Scientist: The site on this target poses a mixed problem. Leucine, isoleucine and valine side chains sit next to acidic and basic ones, and a strand offers backbone groups of its own. A binder has to cover the grease without leaving charges or polar groups badly matched. The target is an antibiotic biosynthesis monooxygenase from Eubacteriales, possibly one domain of it, and the binder is a nanobody. Both are numbered sequentially along the chains shown here.

Target sequence: MITINVLLKVKAEKEQDYLAFLDDMVQKSRQDDGCLFYDHFRNVKHHNEYIIVENWADDESVEKHNQTTHLKTFLEKIPAYLEEEIVLKISRS

Starting nanobody: DVQLQASGGGSVQAGGSLRLSCVASQNKIFRYGDGWYRQVPGSQRERVALILFGYPQYAGSVEGRFTISRDNAKNSIYLQMNNLKPEDSAVYYCRASYDEYYWGQGTQVTVSS

Predicted complex (target, then binder):
Amino acid sequence: MITINVLLKVKAEKEQDYLAFLDDMVQKSRQDDGCLFYDHFRNVKHHNEYIIVENWADDESVEKHNQTTHLKTFLEKIPAYLEEEIVLKISRS
Amino acid sequence: DVQLQASGGGSVQAGGSLRLSCVASQNKIFRYGDGWYRQVPGSQRERVALILFGYPQYAGSVEGRFTISRDNAKNSIYLQMNNLKPEDSAVYYCRASYDEYYWGQGTQVTVSS
Repeated sequence: MITINVLLKVKAEKEQDYLAFLDDMVQKSRQDDGCLFYDHFRNVKHHNEYIIVENWADDESVEKHNQTTHLKTFLEKIPAYLEEEIVLKISRS
Repeated sequence: DVQLQASGGGSVQAGGSLRLSCVASQNKIFRYGDGWYRQVPGSQRERVALILFGYPQYAGSVEGRFTISRDNAKNSIYLQMNNLKPEDSAVYYCRASYDEYYWGQGTQVTVSS
């Protein structure tokens, strides 16, 4: 199992558009083959900070997800919403 | 144990080019969030370029001049640095993101006027 945590710090003035954008990507990603968990959460103490929590069956499933249109669109558009680069935390079990 | 070896640094005149290489000791290490950072003494490491889930992303200061690439058959990532400026002088570190972050030992780039 592959766990991917994506940490995001969002520009306050773009947060409404960001949330709508993320909802679409999350709904599509949950349907990707080998997706065991995919959801988006907000930091209760730092309101512009978010995390995407992902669990995948294996590396092959992640690689298929990486080829999808919804992930490609996310990676193209997400920098415009962020104050800084995303942070990845990856673990294998 | 995963080890990264960075190479290709050196001294060059402003406007010149260098190509950095980073080779991993094991295959399949470069997958999700691999790239290059740089550091000048007294400052934090800053991101230069990443291949994020297969898609290149660049710091604004290097976009259009630097190109990151990955060759999984050679267990390597590269940074092609064109039109170098004195401000690009730093130690360049490669990073892999497999199950934790792995860092290379760094390679010095010095750009003179």

Colleague: One caution first: the structures and the binding effects we discuss are all computed, and none is measured. The starting design is the first working design, and each edit is judged against whichever working design is current.

Scientist: Begin with CDR1 of the binder. What does R31S do?

Colleague: The predicted effect is strongly positive: the variant ranks far better and becomes the working design. R31 pairs with the target's E63 and lies against D59, but it also sits near R92, another positive charge. S31 only grazes I90 and R92. Meanwhile the binder's K28 settles against R92, and S97 gains a hydrogen bond to the backbone of L88. The likely reason is that a small, neutral side chain removes the repulsion and leaves room for these neighbors.

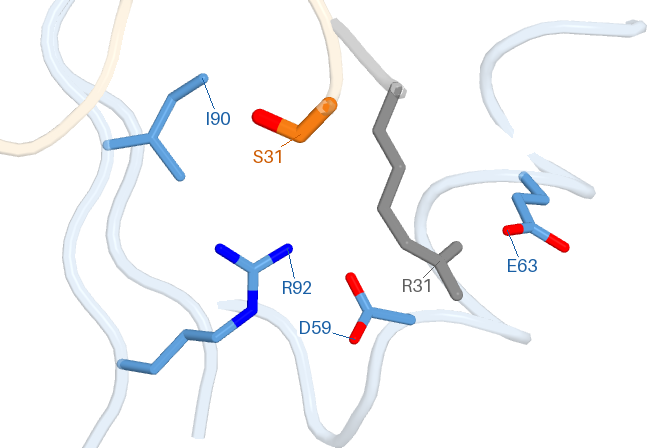
Close-up of R31S, with the old side chain gray, the new one orange and the target's D59, E63, I90 and R92 blue. Each close-up shows one of several predicted models, with close polar atoms joined by dashes; some don't hold up in repeat predictions, and the text doesn't count them.

Scientist: Same position, now a greasy side chain: S31I?

Colleague: This one ranks far worse, so S31 stays. I31 makes only slight contact with the target's E63, N66 and R92. Other binder residues gain greasy contacts, with Y32 and F53 both reaching I4, yet K28 lets go of R92 and S97 loses its hydrogen bond to L88. Isoleucine is bulkier than serine and cannot hydrogen-bond through its side chain, which probably suits these polar and charged neighbors poorly.

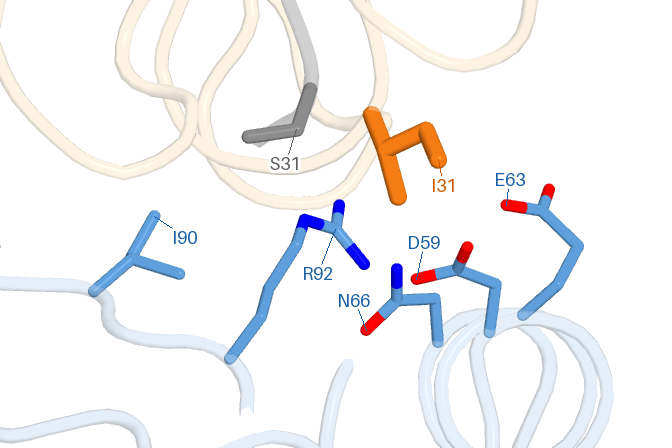
Close-up of S31I beside the target's D59, E63, N66, I90 and R92.

Scientist: Next door in CDR1, consider Y32L.

Colleague: The predicted effect is negative, and the edit is not kept. In the working design, Y32 hydrogen-bonds to the target's D59 and rests on V62 and I90. L32 holds on to V62 and I90 and adds I4, but it has no polar group for D59. That missing hydrogen bond is a plausible cause. K28 also loses its backbone hydrogen bond to R92.

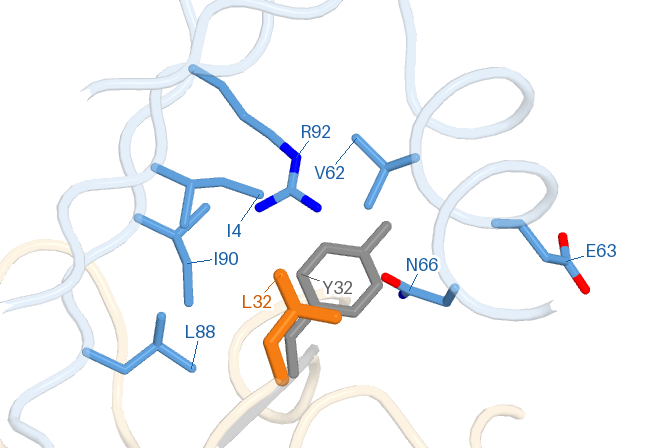
Close-up of Y32L with the target's I4, V62, E63, N66, L88, I90 and R92.

Scientist: And Y32F, which keeps the ring?

Colleague: It ranks far worse, and Y32 remains. F32 covers the target's I4, V62 and I90, much as leucine does, and it too loses the hydrogen bond to D59. The ring alone does not seem to be enough, presumably because D59 is left without a polar partner. The contacts don't explain why phenylalanine fares worse than leucine.

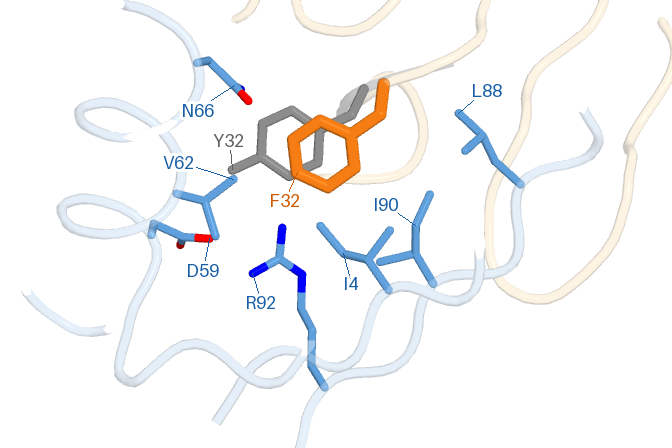
Close-up of Y32F with the target's I4, D59, V62, N66, L88, I90 and R92.

Scientist: Now a double edit: Y55E in CDR2 together with D99F in CDR3.

Colleague: Strongly negative, by prediction; neither edit is carried forward. Y55 hydrogen-bonds to the backbone of the target's N66 and covers L71, K72 and L75. E55 drops that bond and merely brushes K72 and L75. At 99, the backbone pairing with the target's I90 survives the change. The visible losses are therefore at 55, where a shorter, charged side chain may suit the leucines poorly, but the pair is never split, so F99 could share the blame.

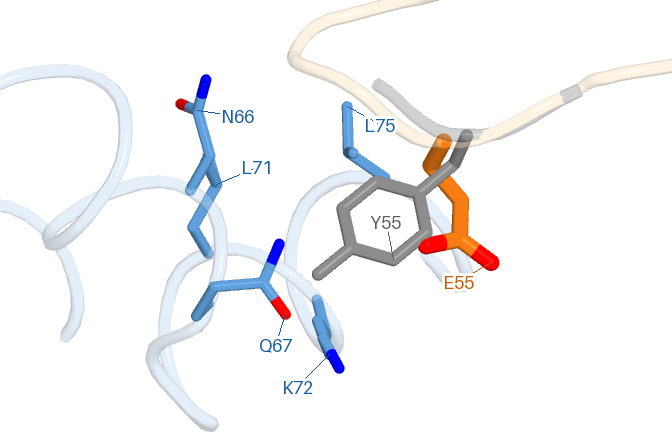
Close-up of Y55E with the target's N66, Q67, L71, K72 and L75.

Scientist: Another pair, Y32W with Y55H. Where does it rank?

Colleague: Better, so both edits enter the working design. W32 spreads over the target's I2, I4, D59, V62 and I90 and hydrogen-bonds to E63. H55 keeps the hydrogen bond to the backbone of N66 and still touches K72 and L75, though not L71. Tryptophan offers a larger aromatic surface plus a polar N–H, which plausibly helps on this mixed patch. Nothing here separates its contribution from that of histidine.

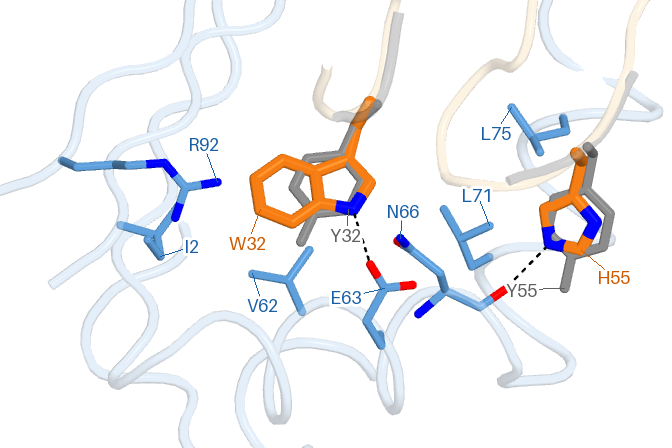
Close-up of Y32W and Y55H with the target's I2, V62, E63, N66, L71, L75 and R92.

Scientist: Staying in CDR2, what about F53K?

Colleague: It ranks worse, and F53 stays. Phenylalanine sits among the target's L71, L75, I86 and L88, while its backbone hydrogen-bonds to N66. K53 keeps the backbone bond and gains a salt bridge with the target's E54, but gives up L75 and I86. The new ion pair apparently doesn't repay the cost of putting a charged side chain in a greasy pocket.

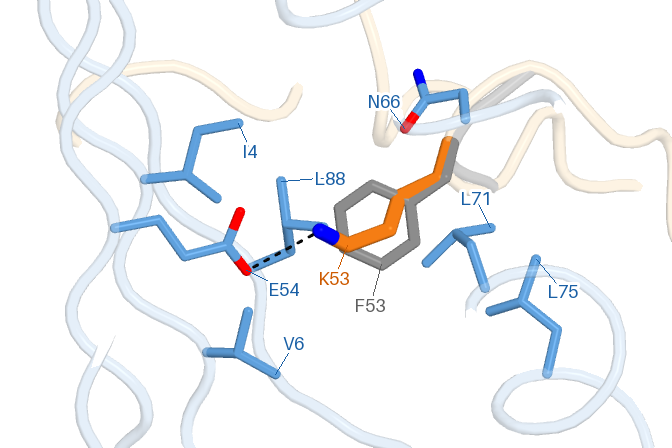
Close-up of F53K with the target's I4, V6, E54, N66, L71, L75 and L88.

Scientist: Over to CDR3, then, with S97W.

Colleague: The predicted effect is strongly negative, so the working design is unchanged. S97 is small and hydrogen-bonds to the backbone of the target's L88. W97 replaces that bond with broad contact on L88, K89 and I90. Elsewhere, K28 moves off R92 and the framework residue Y37 no longer lies against E85. Sheer size is the likely problem, with the large ring disturbing its surroundings.

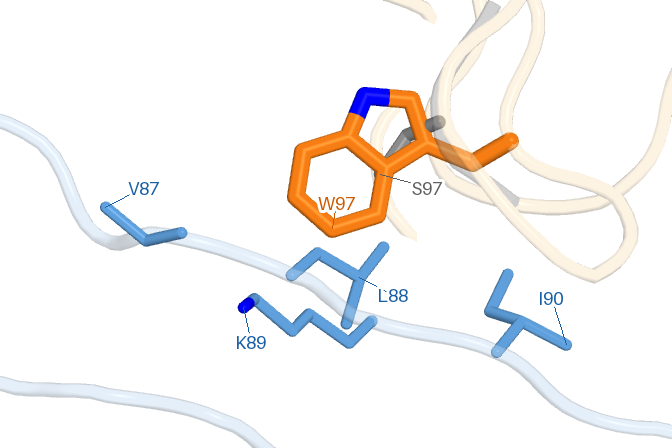
Close-up of S97W with the target's V87, L88, K89 and I90.

Scientist: Two edits at once again: G33F in CDR1 and L52Y in CDR2.

Colleague: This variant ranks far worse, and both edits are dropped. Before them, G33 just touches the target's L88, and L52 covers L75 and I86. Afterwards the model places neither new side chain reliably, so there are no contacts to interpret. Both edits add bulk, which may be more than this spot can hold, but the prediction cannot say which one does the harm.

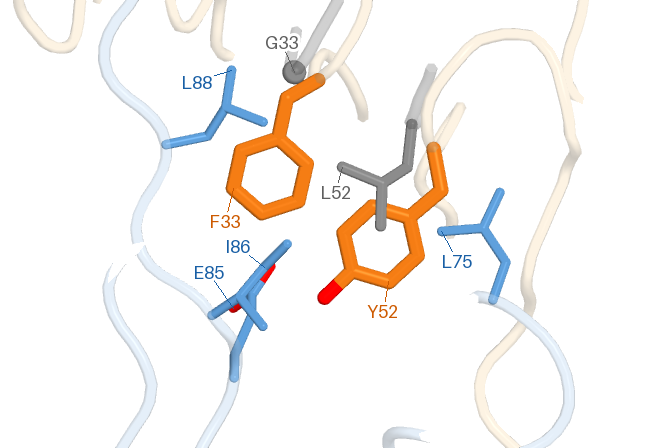
Close-up of L52Y and G33F with the target's L75, E85, I86 and L88.

Scientist: Back in CDR3, how does Y101P fare?

Colleague: Far worse, according to the prediction; Y101 is retained. Tyrosine lies on the target's V87 and hydrogen-bonds to the backbone of L88. P101 keeps no steady contact with the target, and the binder's Y37 loses its hydrogen bond to E85 as well. Proline has neither the aromatic ring nor the hydroxyl, which probably accounts for much of the drop.

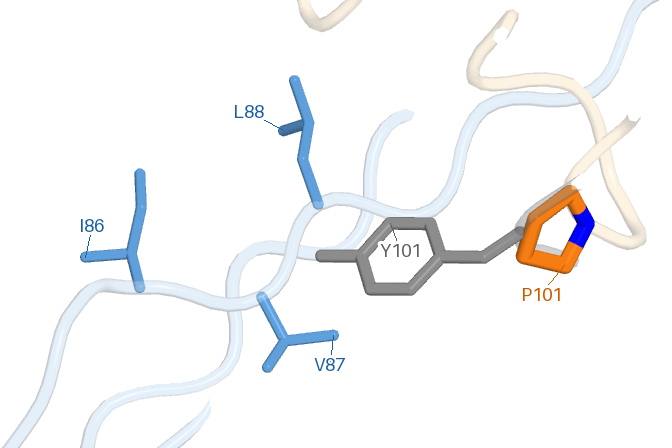
Close-up of Y101P with the target's I86, V87 and L88.

Scientist: K28E reverses a charge in CDR1. What is the effect?

Colleague: Essentially neutral: the variant ranks about the same, and K28 is kept. K28 lies along the target's R92 despite the matching positive charges. E28 forms a salt bridge with R92 instead. On paper that is the better electrostatic match, yet it brings no predicted gain, and the contacts don't show why.

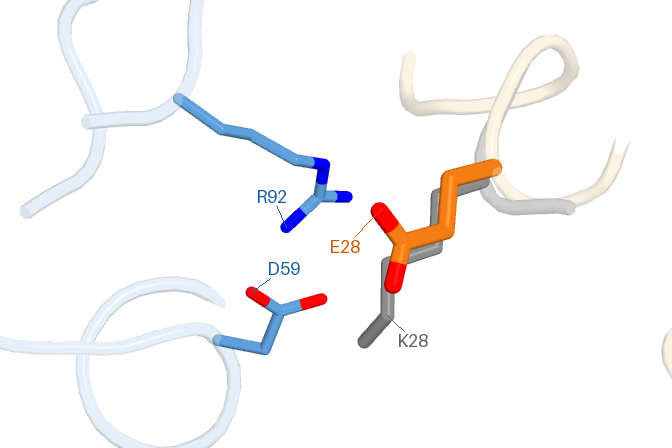
Close-up of K28E with the target's D59 and R92.

Scientist: Return to position 55, in CDR2, for H55Q.

Colleague: The variant ranks worse, and H55 stays. Q55 still rests on the target's K72 and L75 but loses the hydrogen bond to the backbone of N66. F53 gives up its own backbone bond to N66 too, although it picks up contact with I4. Glutamine is polar, so polarity alone doesn't secure this position; the lost hydrogen bonds are the likeliest reason.

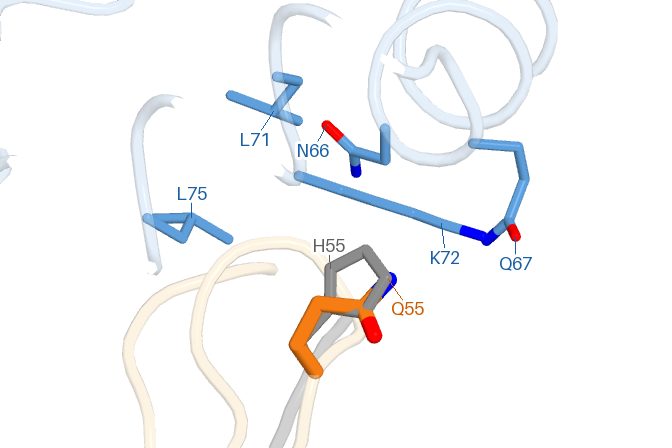
Close-up of H55Q with the target's N66, Q67, L71, K72 and L75.

Scientist: Position 31 once more, this time S31K.

Colleague: A negative predicted effect, and serine holds its place. S31 does little more than touch the target's I90, whereas K31 forms a salt bridge with D59. Even so, K28 loses its contact with R92. A second long, positive side chain probably crowds this corner near R92, and the new ion pair does not make up for it.

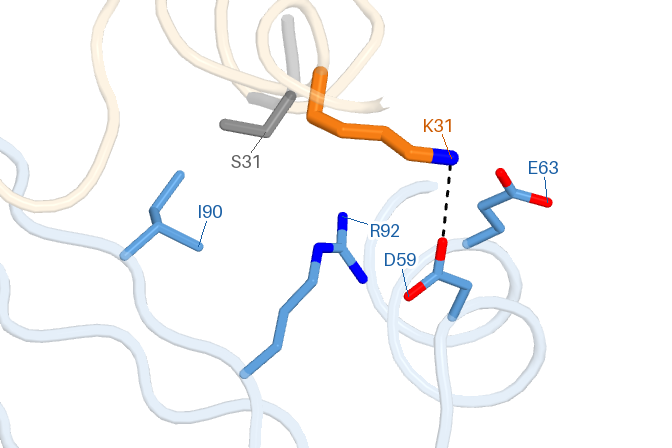
Close-up of S31K with the target's D59, E63, I90 and R92.

Scientist: And H55K?

Colleague: It ranks far worse and is not adopted. K55 keeps contact with the target's L75 but loses both K72 and the hydrogen bond to the backbone of N66. F53 again loses its backbone bond to N66. Lysine brings a positive charge towards K72, so repulsion may add to the loss of the hydrogen bond.

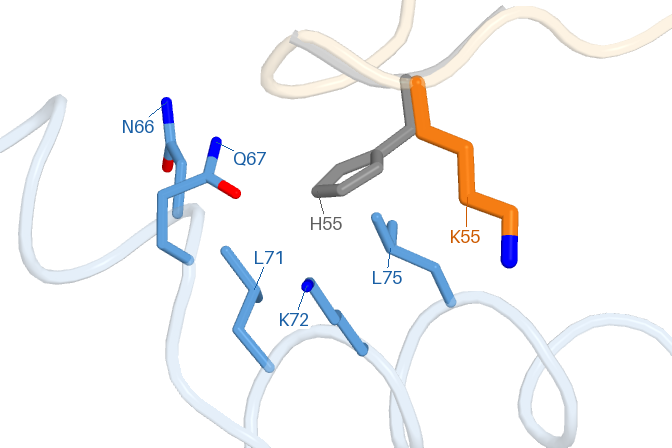
Close-up of H55K with the target's N66, Q67, L71, K72 and L75.

Scientist: In CDR3 again, S97A takes away a hydroxyl.

Colleague: The predicted effect is positive; the variant ranks better and becomes the working design. The hydrogen bond from S97 to the backbone of the target's L88 disappears, and A97 only skims L88 and I90. That bond is evidently not essential in the model. A small, nonpolar side chain may simply suit the greasy surroundings better, with no polar group to satisfy.

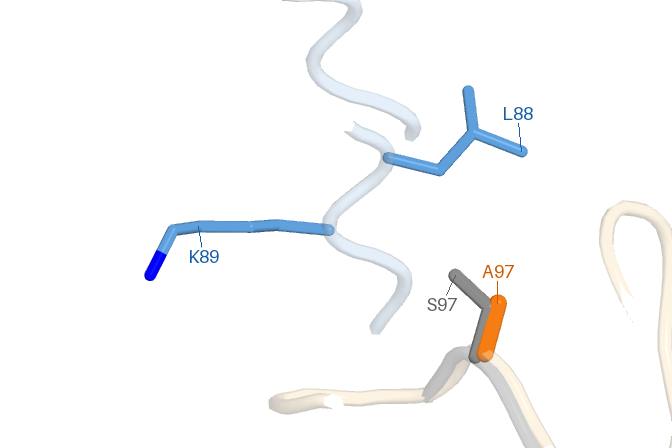
Close-up of S97A with the target's L88 and K89.

Scientist: What does W32N do to the CDR1 tryptophan?

Colleague: It ranks worse, so W32 stays. Tryptophan covers the target's I2, I4, D59, V62 and I90 and hydrogen-bonds to E63; N32 touches only L88. The binder's Y98 also loses I90 and R92. Asparagine is polar but small, and probably cannot replace the lost aromatic surface.

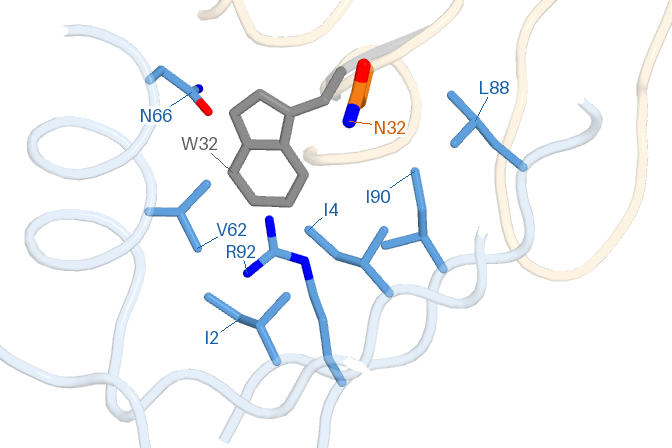
Close-up of W32N with the target's I2, I4, V62, N66, L88, I90 and R92.

Scientist: Which design stands at the end?

Colleague: The one carrying R31S, Y32W, Y55H and S97A. It ranks far better than the starting design, and its interface is predicted with confidence, though whether it really binds is unknown.

Final design: DVQLQASGGGSVQAGGSLRLSCVASQNKIFSWGDGWYRQVPGSQRERVALILFGHPQYAGSVEGRFTISRDNAKNSIYLQMNNLKPEDSAVYYCRAAYDEYYWGQGTQVTVSS

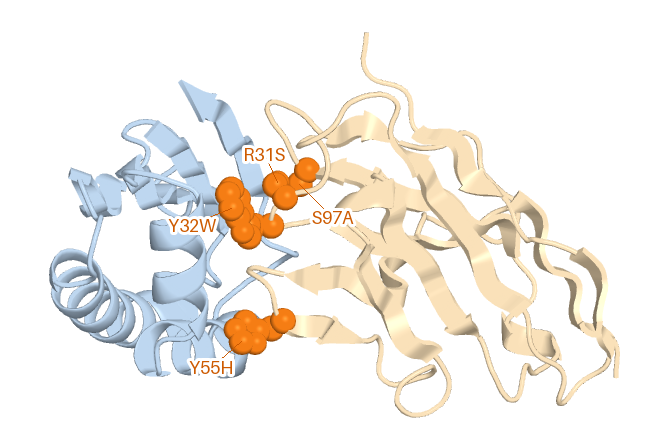
The whole final complex, with the target pale blue, the binder pale orange and the side chains that differ from the start shown as orange spheres.

Scientist: So what does this target want from a binder?

Colleague: The predictions favor a greasy core with polar groups at chosen points. At 32, they favor a wide aromatic side chain that can also hydrogen-bond: leucine and phenylalanine lack the polar group, asparagine lacks the surface, and all three rank worse. Tryptophan arrives together with H55, so its own gain over tyrosine is unproven. At 53, phenylalanine suits the pocket formed by L71, L75, I86 and L88, and lysine does not.

Position 55 needs a side chain that reaches the backbone of N66 while resting on K72 and L75. Histidine does both; glutamine and lysine lose the hydrogen bond and rank worse. Glutamate loses it too, but is tested only alongside D99F. At 101, tyrosine serves V87 and the backbone of L88, and proline gives up both.

Small side chains are favored at 31 and 97. Serine at 31 outranks arginine, isoleucine and lysine, even though arginine and lysine form salt bridges there. At 97, alanine outranks serine, and tryptophan does badly. Position 28 tolerates either charge near R92. Bulk at 33 and 52 together looks risky, though the two are never separated.

What to avoid, then, is adding contacts or salt bridges for their own sake. Several variants here gain one or the other and still rank worse, apparently because the new side chain costs the interface something it already has.